# Mutating a minibinder against carbonic anhydrase

A lysine near the end of a surface helix marked this site on the target, a carbonic anhydrase. It offered a charged tip, a long aliphatic stem and a backbone carbonyl, with a leucine one turn away and a proline-bearing loop just beyond.

Target sequence: MSLIEHAIAASRKSAAHHDPSLANKPAPKVAILTCMDPRVNQLLEWLDIKPADADVIRNVGTAATDDVVRSLMFSIHVLGVRELMIVGHTGCGMEIFSEEDFEKHLHKQTGTWAISPDKFHCYTDVNLQTQKQVLKLKSHPWIPSNVVIRGFVFDLATGELREVTPKDGK

Starting binder, 72 residues: SEARRRVYEELLKEGLSEDAARRHARILMGEDPYSSLILEFSAEELADFLRSVSPYSEEFIRTVVEIVMEAR

In silico complex, binder last:
Amino acid sequence: MSLIEHAIAASRKSAAHHDPSLANKPAPKVAILTCMDPRVNQLLEWLDIKPADADVIRNVGTAATDDVVRSLMFSIHVLGVRELMIVGHTGCGMEIFSEEDFEKHLHKQTGTWAISPDKFHCYTDVNLQTQKQVLKLKSHPWIPSNVVIRGFVFDLATGELREVTPKDGK
Amino acid sequence: SEARRRVYEELLKEGLSEDAARRHARILMGEDPYSSLILEFSAEELADFLRSVSPYSEEFIRTVVEIVMEAR
């Protein structure tokens, strides 16, 4: 049985015990941009952040793309979030490729090219990448000056969360 | 500083609010806790950063990069 078929069956059991108050208006207290890597799926638990208290946005490489900015604008200007955490992690898959190499890899795997997407946001240093995403967001015209934006790297081997500033990152 | 003021004025011309322009200018001049990396950017890296933030014109980007690089 596929994992999808298993999930469909499990959903029916979960629905029998569902708390309908979950449909009440969302009230997040923080927005978190992090990686889609399944090894960080428990991030909220490790940080002692209740699921209902966070808007969690994920992509490969923790990149503040236009769509991430779109989502953060909703968190900030509609839901009233004033704290953002940008959380990279060690051993991210986007460290493997350059932009050119990733596109070539996709062509090798599929036998074809595509016009879009043409940016993959590859990087070599997760500390630098995370710092760049924080700077990008802080520089964005629609992000108010009273929004706190801080960047971190989660170490998959030790479980340590380290803030990425030049002075504090050492 | 004179360079920060010039960058601030260019950002205002682009339509940013005073608060956003002030913050963005501080970042570009390396005056934010997270912006020490900016001080190490080449002119090309700084231009690429600006392109990633907003659809700024290339003329604006060139002007701001010149101001920042001259101040170093």

All structures and binding outcomes here came from prediction, and none was measured.

In the starting model, the binder's second helix lay against target K138, S139 and the loop around P141, and binder D32 formed a salt bridge with that lysine. The third and fourth helices met the target helix around L135.

## The second helix and the face around target L135

The first mutant carried H24->L, I27->L and P55->Q, and its predicted grip on the target was greatly tightened. Binder L24 rested on target S139 as the histidine had, while L27 kept the contact with target K138 and added S139. Position 55 made no lasting contact in either form. Nearby, binder Y34 lost hydrogen bonds to target G151 and E163 but gained packing against Q131 and P166, and binder L37 traded target L128 for L135. The leucines may have fitted the end of the target helix better, although no mutation was isolated. This mutant became the parent sequence.

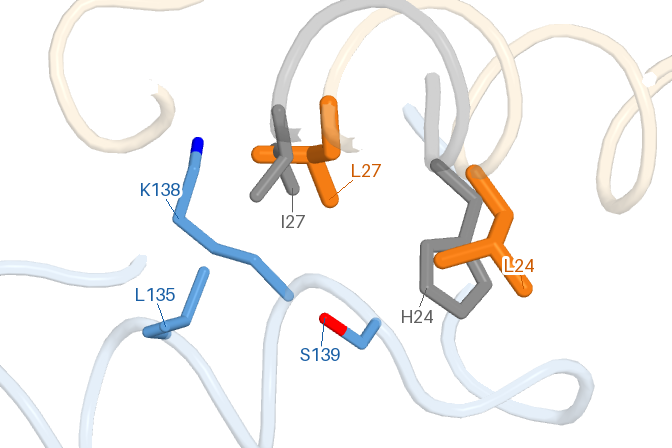
Binder I27->L and H24->L beside target L135, K138 and S139, with old side chains gray, new ones orange and target residues blue. In every panel, a dashed line is a polar contact in that particular model; a bond that most other predictions lack is treated as absent in the text.

For predicted binding, the combination of Y34->D, I38->Y and V53->Y was about neutral. Binder Y34 had spread over target Q131, V134, L135, K138 and P166 and hydrogen-bonded to the V164 backbone. The aspartate reached only K138, forming a salt bridge while binder D32 lost its own. The new tyrosines kept their predecessors' packing and added hydrogen bonds, Y38 to target S139 and Y53 to the target K136 backbone. Gains plausibly offset losses, and the parent sequence was kept.

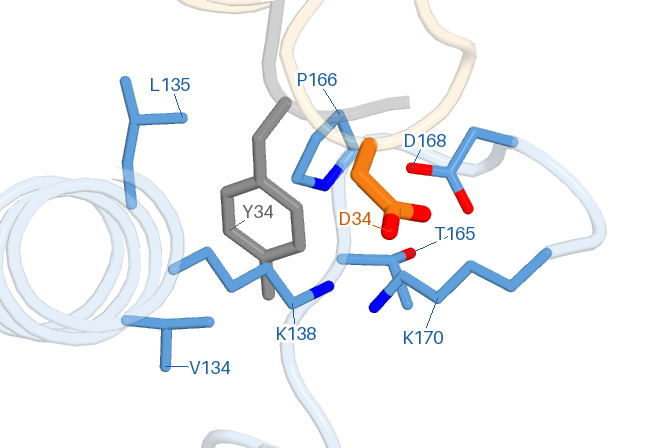
Binder Y34->D with target V134, L135, K138 and P166.

With D32->E, L37->E and I38->M in place, the binder was predicted to bind far more loosely. No reliable pose emerged, so the new contacts were unknown. In the parent sequence, D32 had paired with target K138, and both L37 and I38 had covered target L135. A carboxylate on that nonpolar patch was one likely cost. The mutations were dropped.

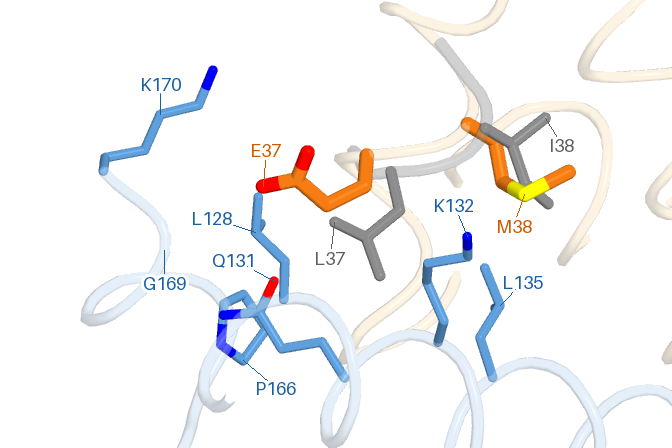
Binder L37->E and I38->M near target L128, Q131, L135 and P166.

## Along target S139 and the P141 loop

Taken alone, Y56->F was expected to bind less tightly than the parent sequence. The binder tyrosine had only grazed target P141, and the phenylalanine made no persistent contact. These contacts did little to explain the cost of removing the hydroxyl. Tyrosine stayed.

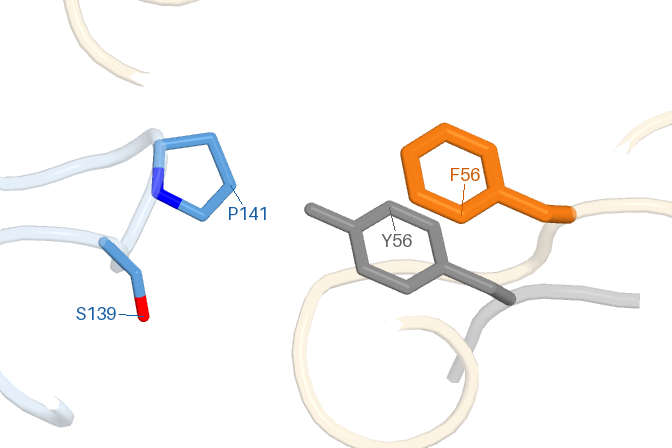
Binder Y56->F near target S139 and P141.

With D19->E, D32->Q and Y56->Q, the modelled association seemed to deteriorate sharply. The binder could no longer be placed with confidence. Its D19 had hydrogen-bonded to target S145, D32 had paired with target K138, and Y56 had brushed target P141. Neutral glutamine cannot form a salt bridge, which suggested one cause, but the effects could not be separated. None of the mutations was retained.

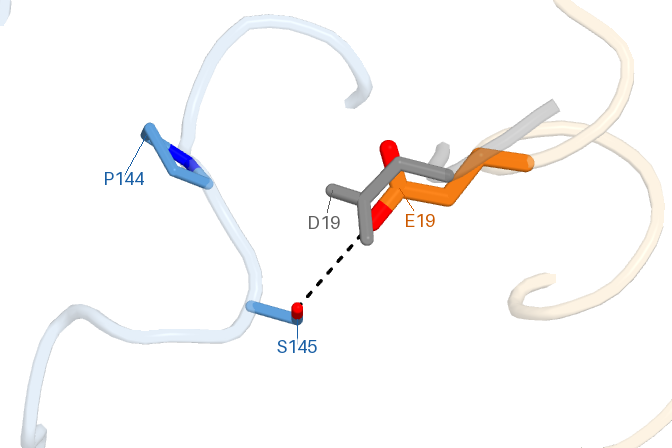
Binder D19->E beside target P144 and S145.

It appeared that L27->S left predicted affinity much lower. Binder L27 had lain against target K138 and S139, whereas the serine mutant had no dependable pose. Here a single mutation was responsible, probably because a small polar side chain could not replace the leucine's bulk against the helix. Leucine was kept.

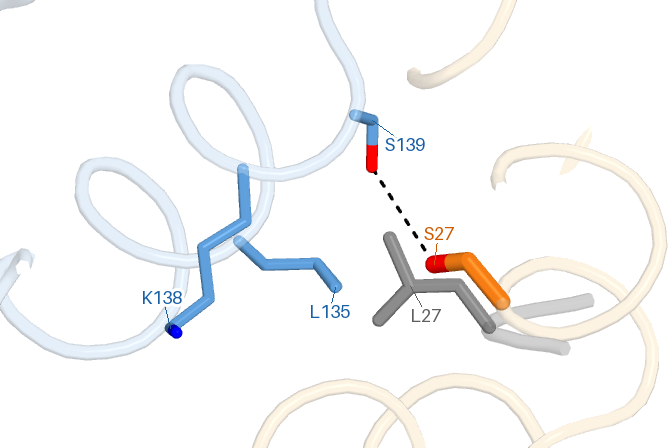
Binder L27->S with target L135, K138 and S139.

## The third helix and its neighbours

The binder was next altered by Y34->H, S36->M and F41->H, which greatly loosened its computed grip. Of the tyrosine's target partners, H34 retained only V134 and K138, and the backbone hydrogen bond disappeared. Binder position 36 moved from target D168 to P166, which binder L37 no longer reached, and H41 lost the phenylalanine's faint touch on target L135. Reduced coverage by the smaller ring at 34 was a plausible contributor. The mutant was set aside.

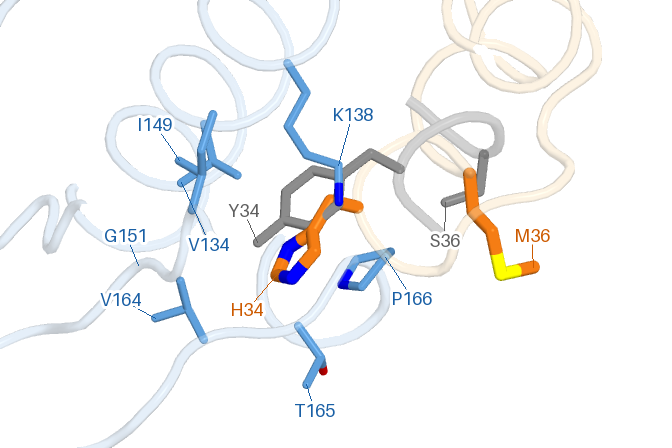
Binder Y34->H and S36->M among target V134, K138, V164 and P166.

As far as predicted binding went, S36->E was neutral. The binder serine had leaned on target D168, and the glutamate leaned on P166 instead. Tolerance of a longer, charged side chain suggested an exposed position at the rim. The parent sequence did not change.

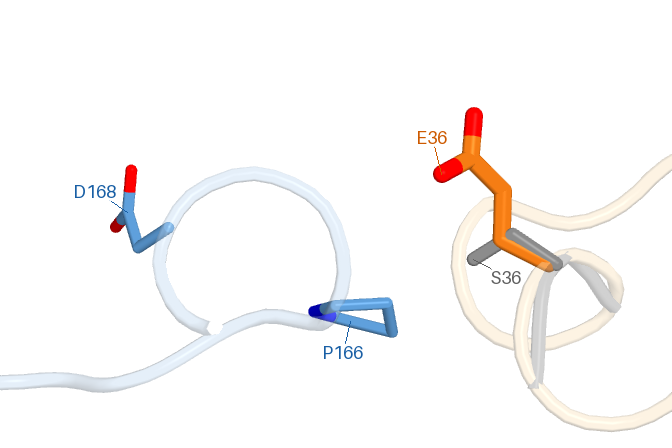
Binder S36->E near target P166 and D168.

Once L37->Q, F49->I and V53->T were introduced, the modelled binder held the target much more loosely. Binder Q37 still met target Q131 and P166 but lost L135. Binder I49 kept target L135 while giving up K136 and S139, and T53 only skimmed the surface where valine had packed against target S139 and H140. The pose shifted, and binder Y34 left target Q131 and V134. Together, these smaller or more polar side chains probably eroded the hydrophobic seat, and they were discarded.

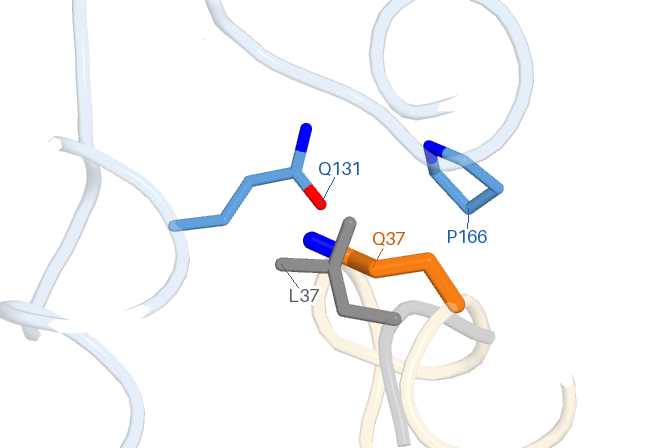
Binder L37->Q with target Q131 and P166, the old binder laid onto the new pose.

Taken together, E18->R, D32->E and S36->E were expected to give far weaker binding than the parent sequence. Binder position 18 had no stable target contact before or after. E32 lost the salt bridge to target K138 despite keeping its charge, and E36 exchanged target D168 for a light touch on P166. Binder Y34 also slipped off target L135, and binder L37 off target P166. Since S36->E alone had been neutral, suspicion fell on the extra length at 32 or an indirect effect of R18. The parent sequence stood.

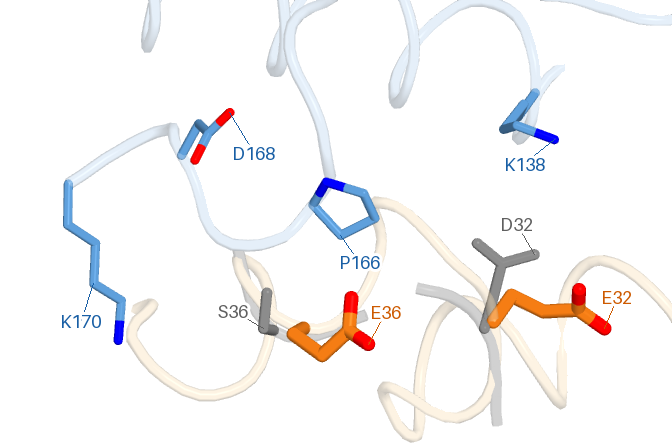
Binder S36->E and D32->E with target K138, P166 and D168.

With L24->F, L37->R and F49->H, the predicted association seemed to worsen greatly. Binder F24 met target S139 as before, but R37 abandoned target Q131, L135 and P166 for L128. Binder H49 stayed on target L135 and hydrogen-bonded to S139, while losing K136. With binder Y34 also off L135, the new polar contact apparently could not repay the lost nonpolar cover. These mutations were not carried forward.

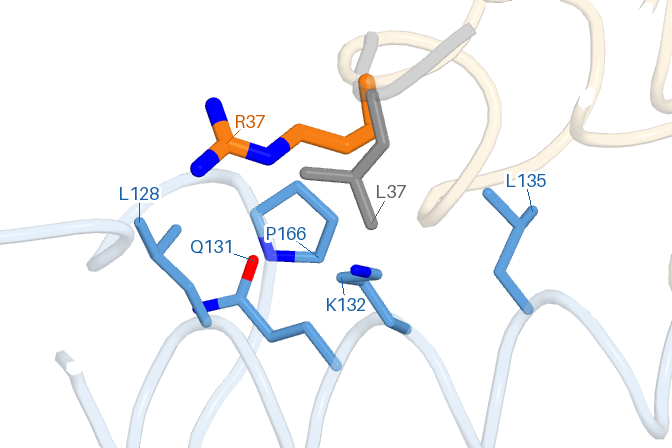
Binder L37->R among target L128, Q131, L135 and P166.

## The target backbone from K138 to S145

It appeared that R23->K left computed affinity higher. The binder arginine had donated hydrogen bonds to the backbone of target K138, I143 and P144. Lysine bonded to K138, H140 and I143, kept the packing against S145 and added packing against K138. Its compact ammonium group may have fitted better among the carbonyls where the target helix ended. This mutant became the parent sequence.

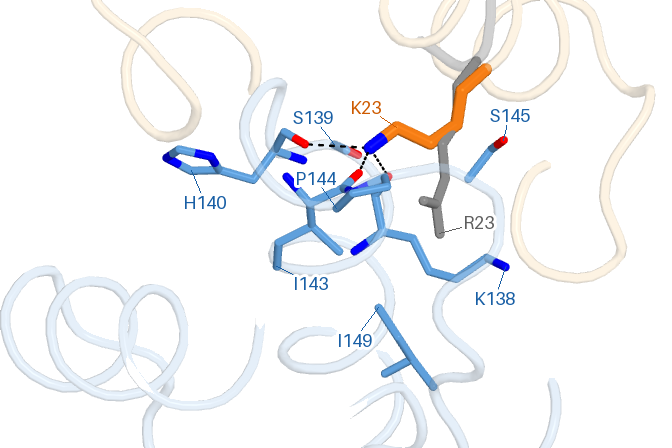
Binder R23->K with target K138, H140, I143, P144 and S145.

The binder was then altered by D19->E, and its predicted grip stayed about as it was. Aspartate had bonded to both the backbone and the side chain of target S145, whereas glutamate kept only the backbone bond. New packing of binder F41 on target L135 and binder F49 on target K136 may have compensated. D19 remained in the parent sequence.

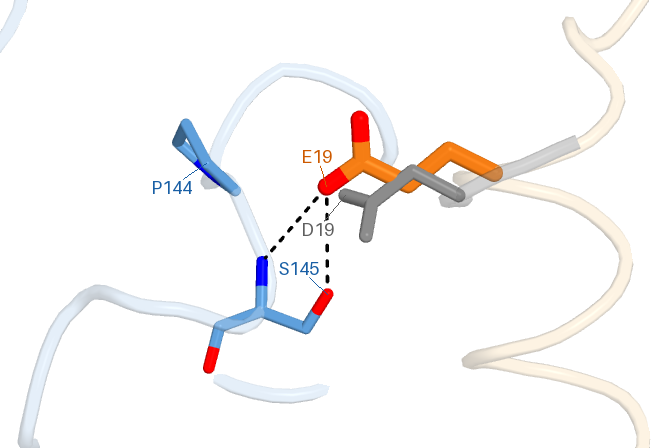
Binder D19->E next to target P144 and S145.

## Packing around target P166, L135 and S139

For modelled binding, the set Y34->L, S36->E and L37->A was highly detrimental. No trustworthy pose was obtained. Binder S36 had been marginal, but Y34 and L37 had jointly covered target Q131, L135 and P166. Shrinking both probably removed too much packing, along with the tyrosine's hydrogen bond. The mutant was dropped.

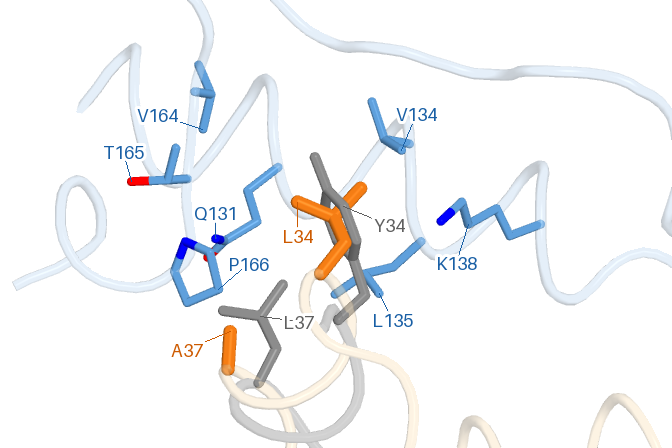
Binder Y34->L and L37->A with target Q131, V134, L135, V164 and P166.

Once S36->A was made, the binder was predicted to bind much as before. Serine had grazed target P166 and K167, and alanine grazed only P166, while binder F49 picked up target K136. The hydroxyl seemed dispensable, but the parent sequence was left unchanged.

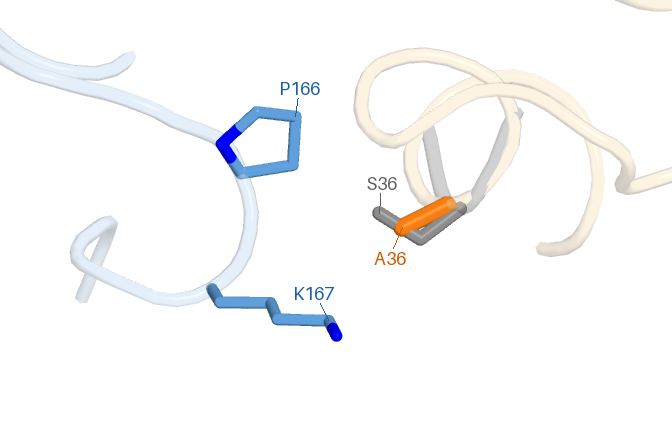
Binder S36->A beside target P166 and K167.

As a group, L16->M, L27->T and S54->V were expected to bind far less tightly than the parent sequence. Binder M16 preserved the contact with target P141, whereas V54 lost it. Binder T27 only brushed target L135 and S139, where leucine had rested on S139. Binder D19 also lost its hydrogen bonds to target S145, and K23 its packing on target K138. The result echoed L27->S, though threonine could not be blamed alone, and the mutations were not kept.

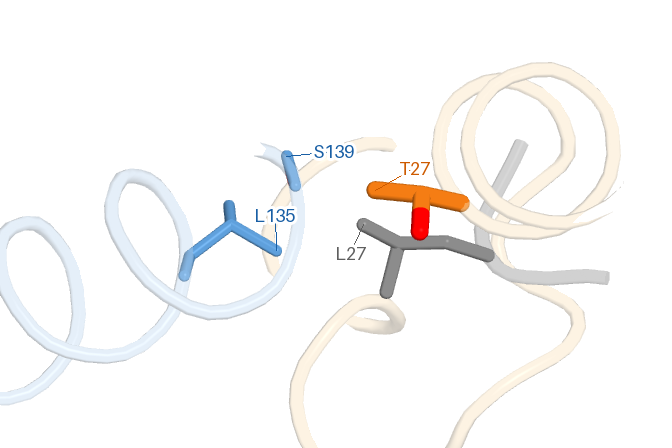
Binder L27->T near target L135 and S139.

## The whole interface

The best design carried R23->K, H24->L, I27->L and P55->Q. It had a confidently modelled interface and was predicted to bind far better than the start.

Final sequence: SEARRRVYEELLKEGLSEDAARKLARLLMGEDPYSSLILEFSAEELADFLRSVSQYSEEFIRTVVEIVMEAR

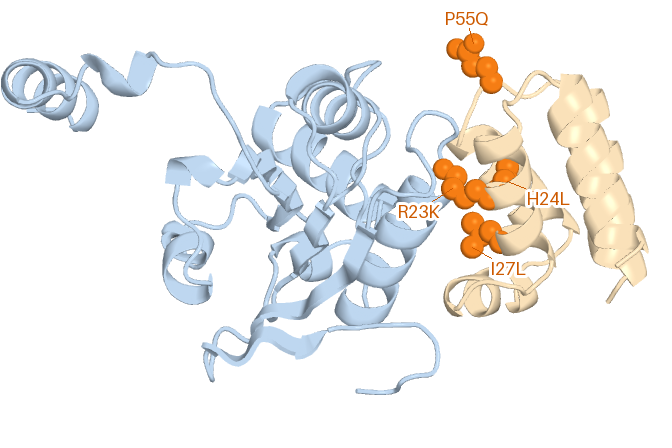
The final complex, with the target pale blue, the binder pale orange and side chains that differ from the start as orange spheres.

The predictions favored broad nonpolar cover over target L135 and S139, supplied by binder L24, L27, Y34, L37, I38, F49 and V53. Around that patch, they preferred lysine to arginine at binder position 23, facing the target's backbone carbonyls, and tyrosine to phenylalanine at 56. The best design also kept D32 against target K138, and every mutant that replaced it fared far worse, always alongside other mutations. Binder position 36 accepted alanine or glutamate, and 19 accepted either acidic residue.

The predictions disfavored small polar residues at binder position 27 and combinations that made L37 polar, charged or small. Replacing Y34 was tolerated only in the mutant that also placed tyrosines at 38 and 53, which suggested that packing lost there had to be recovered elsewhere.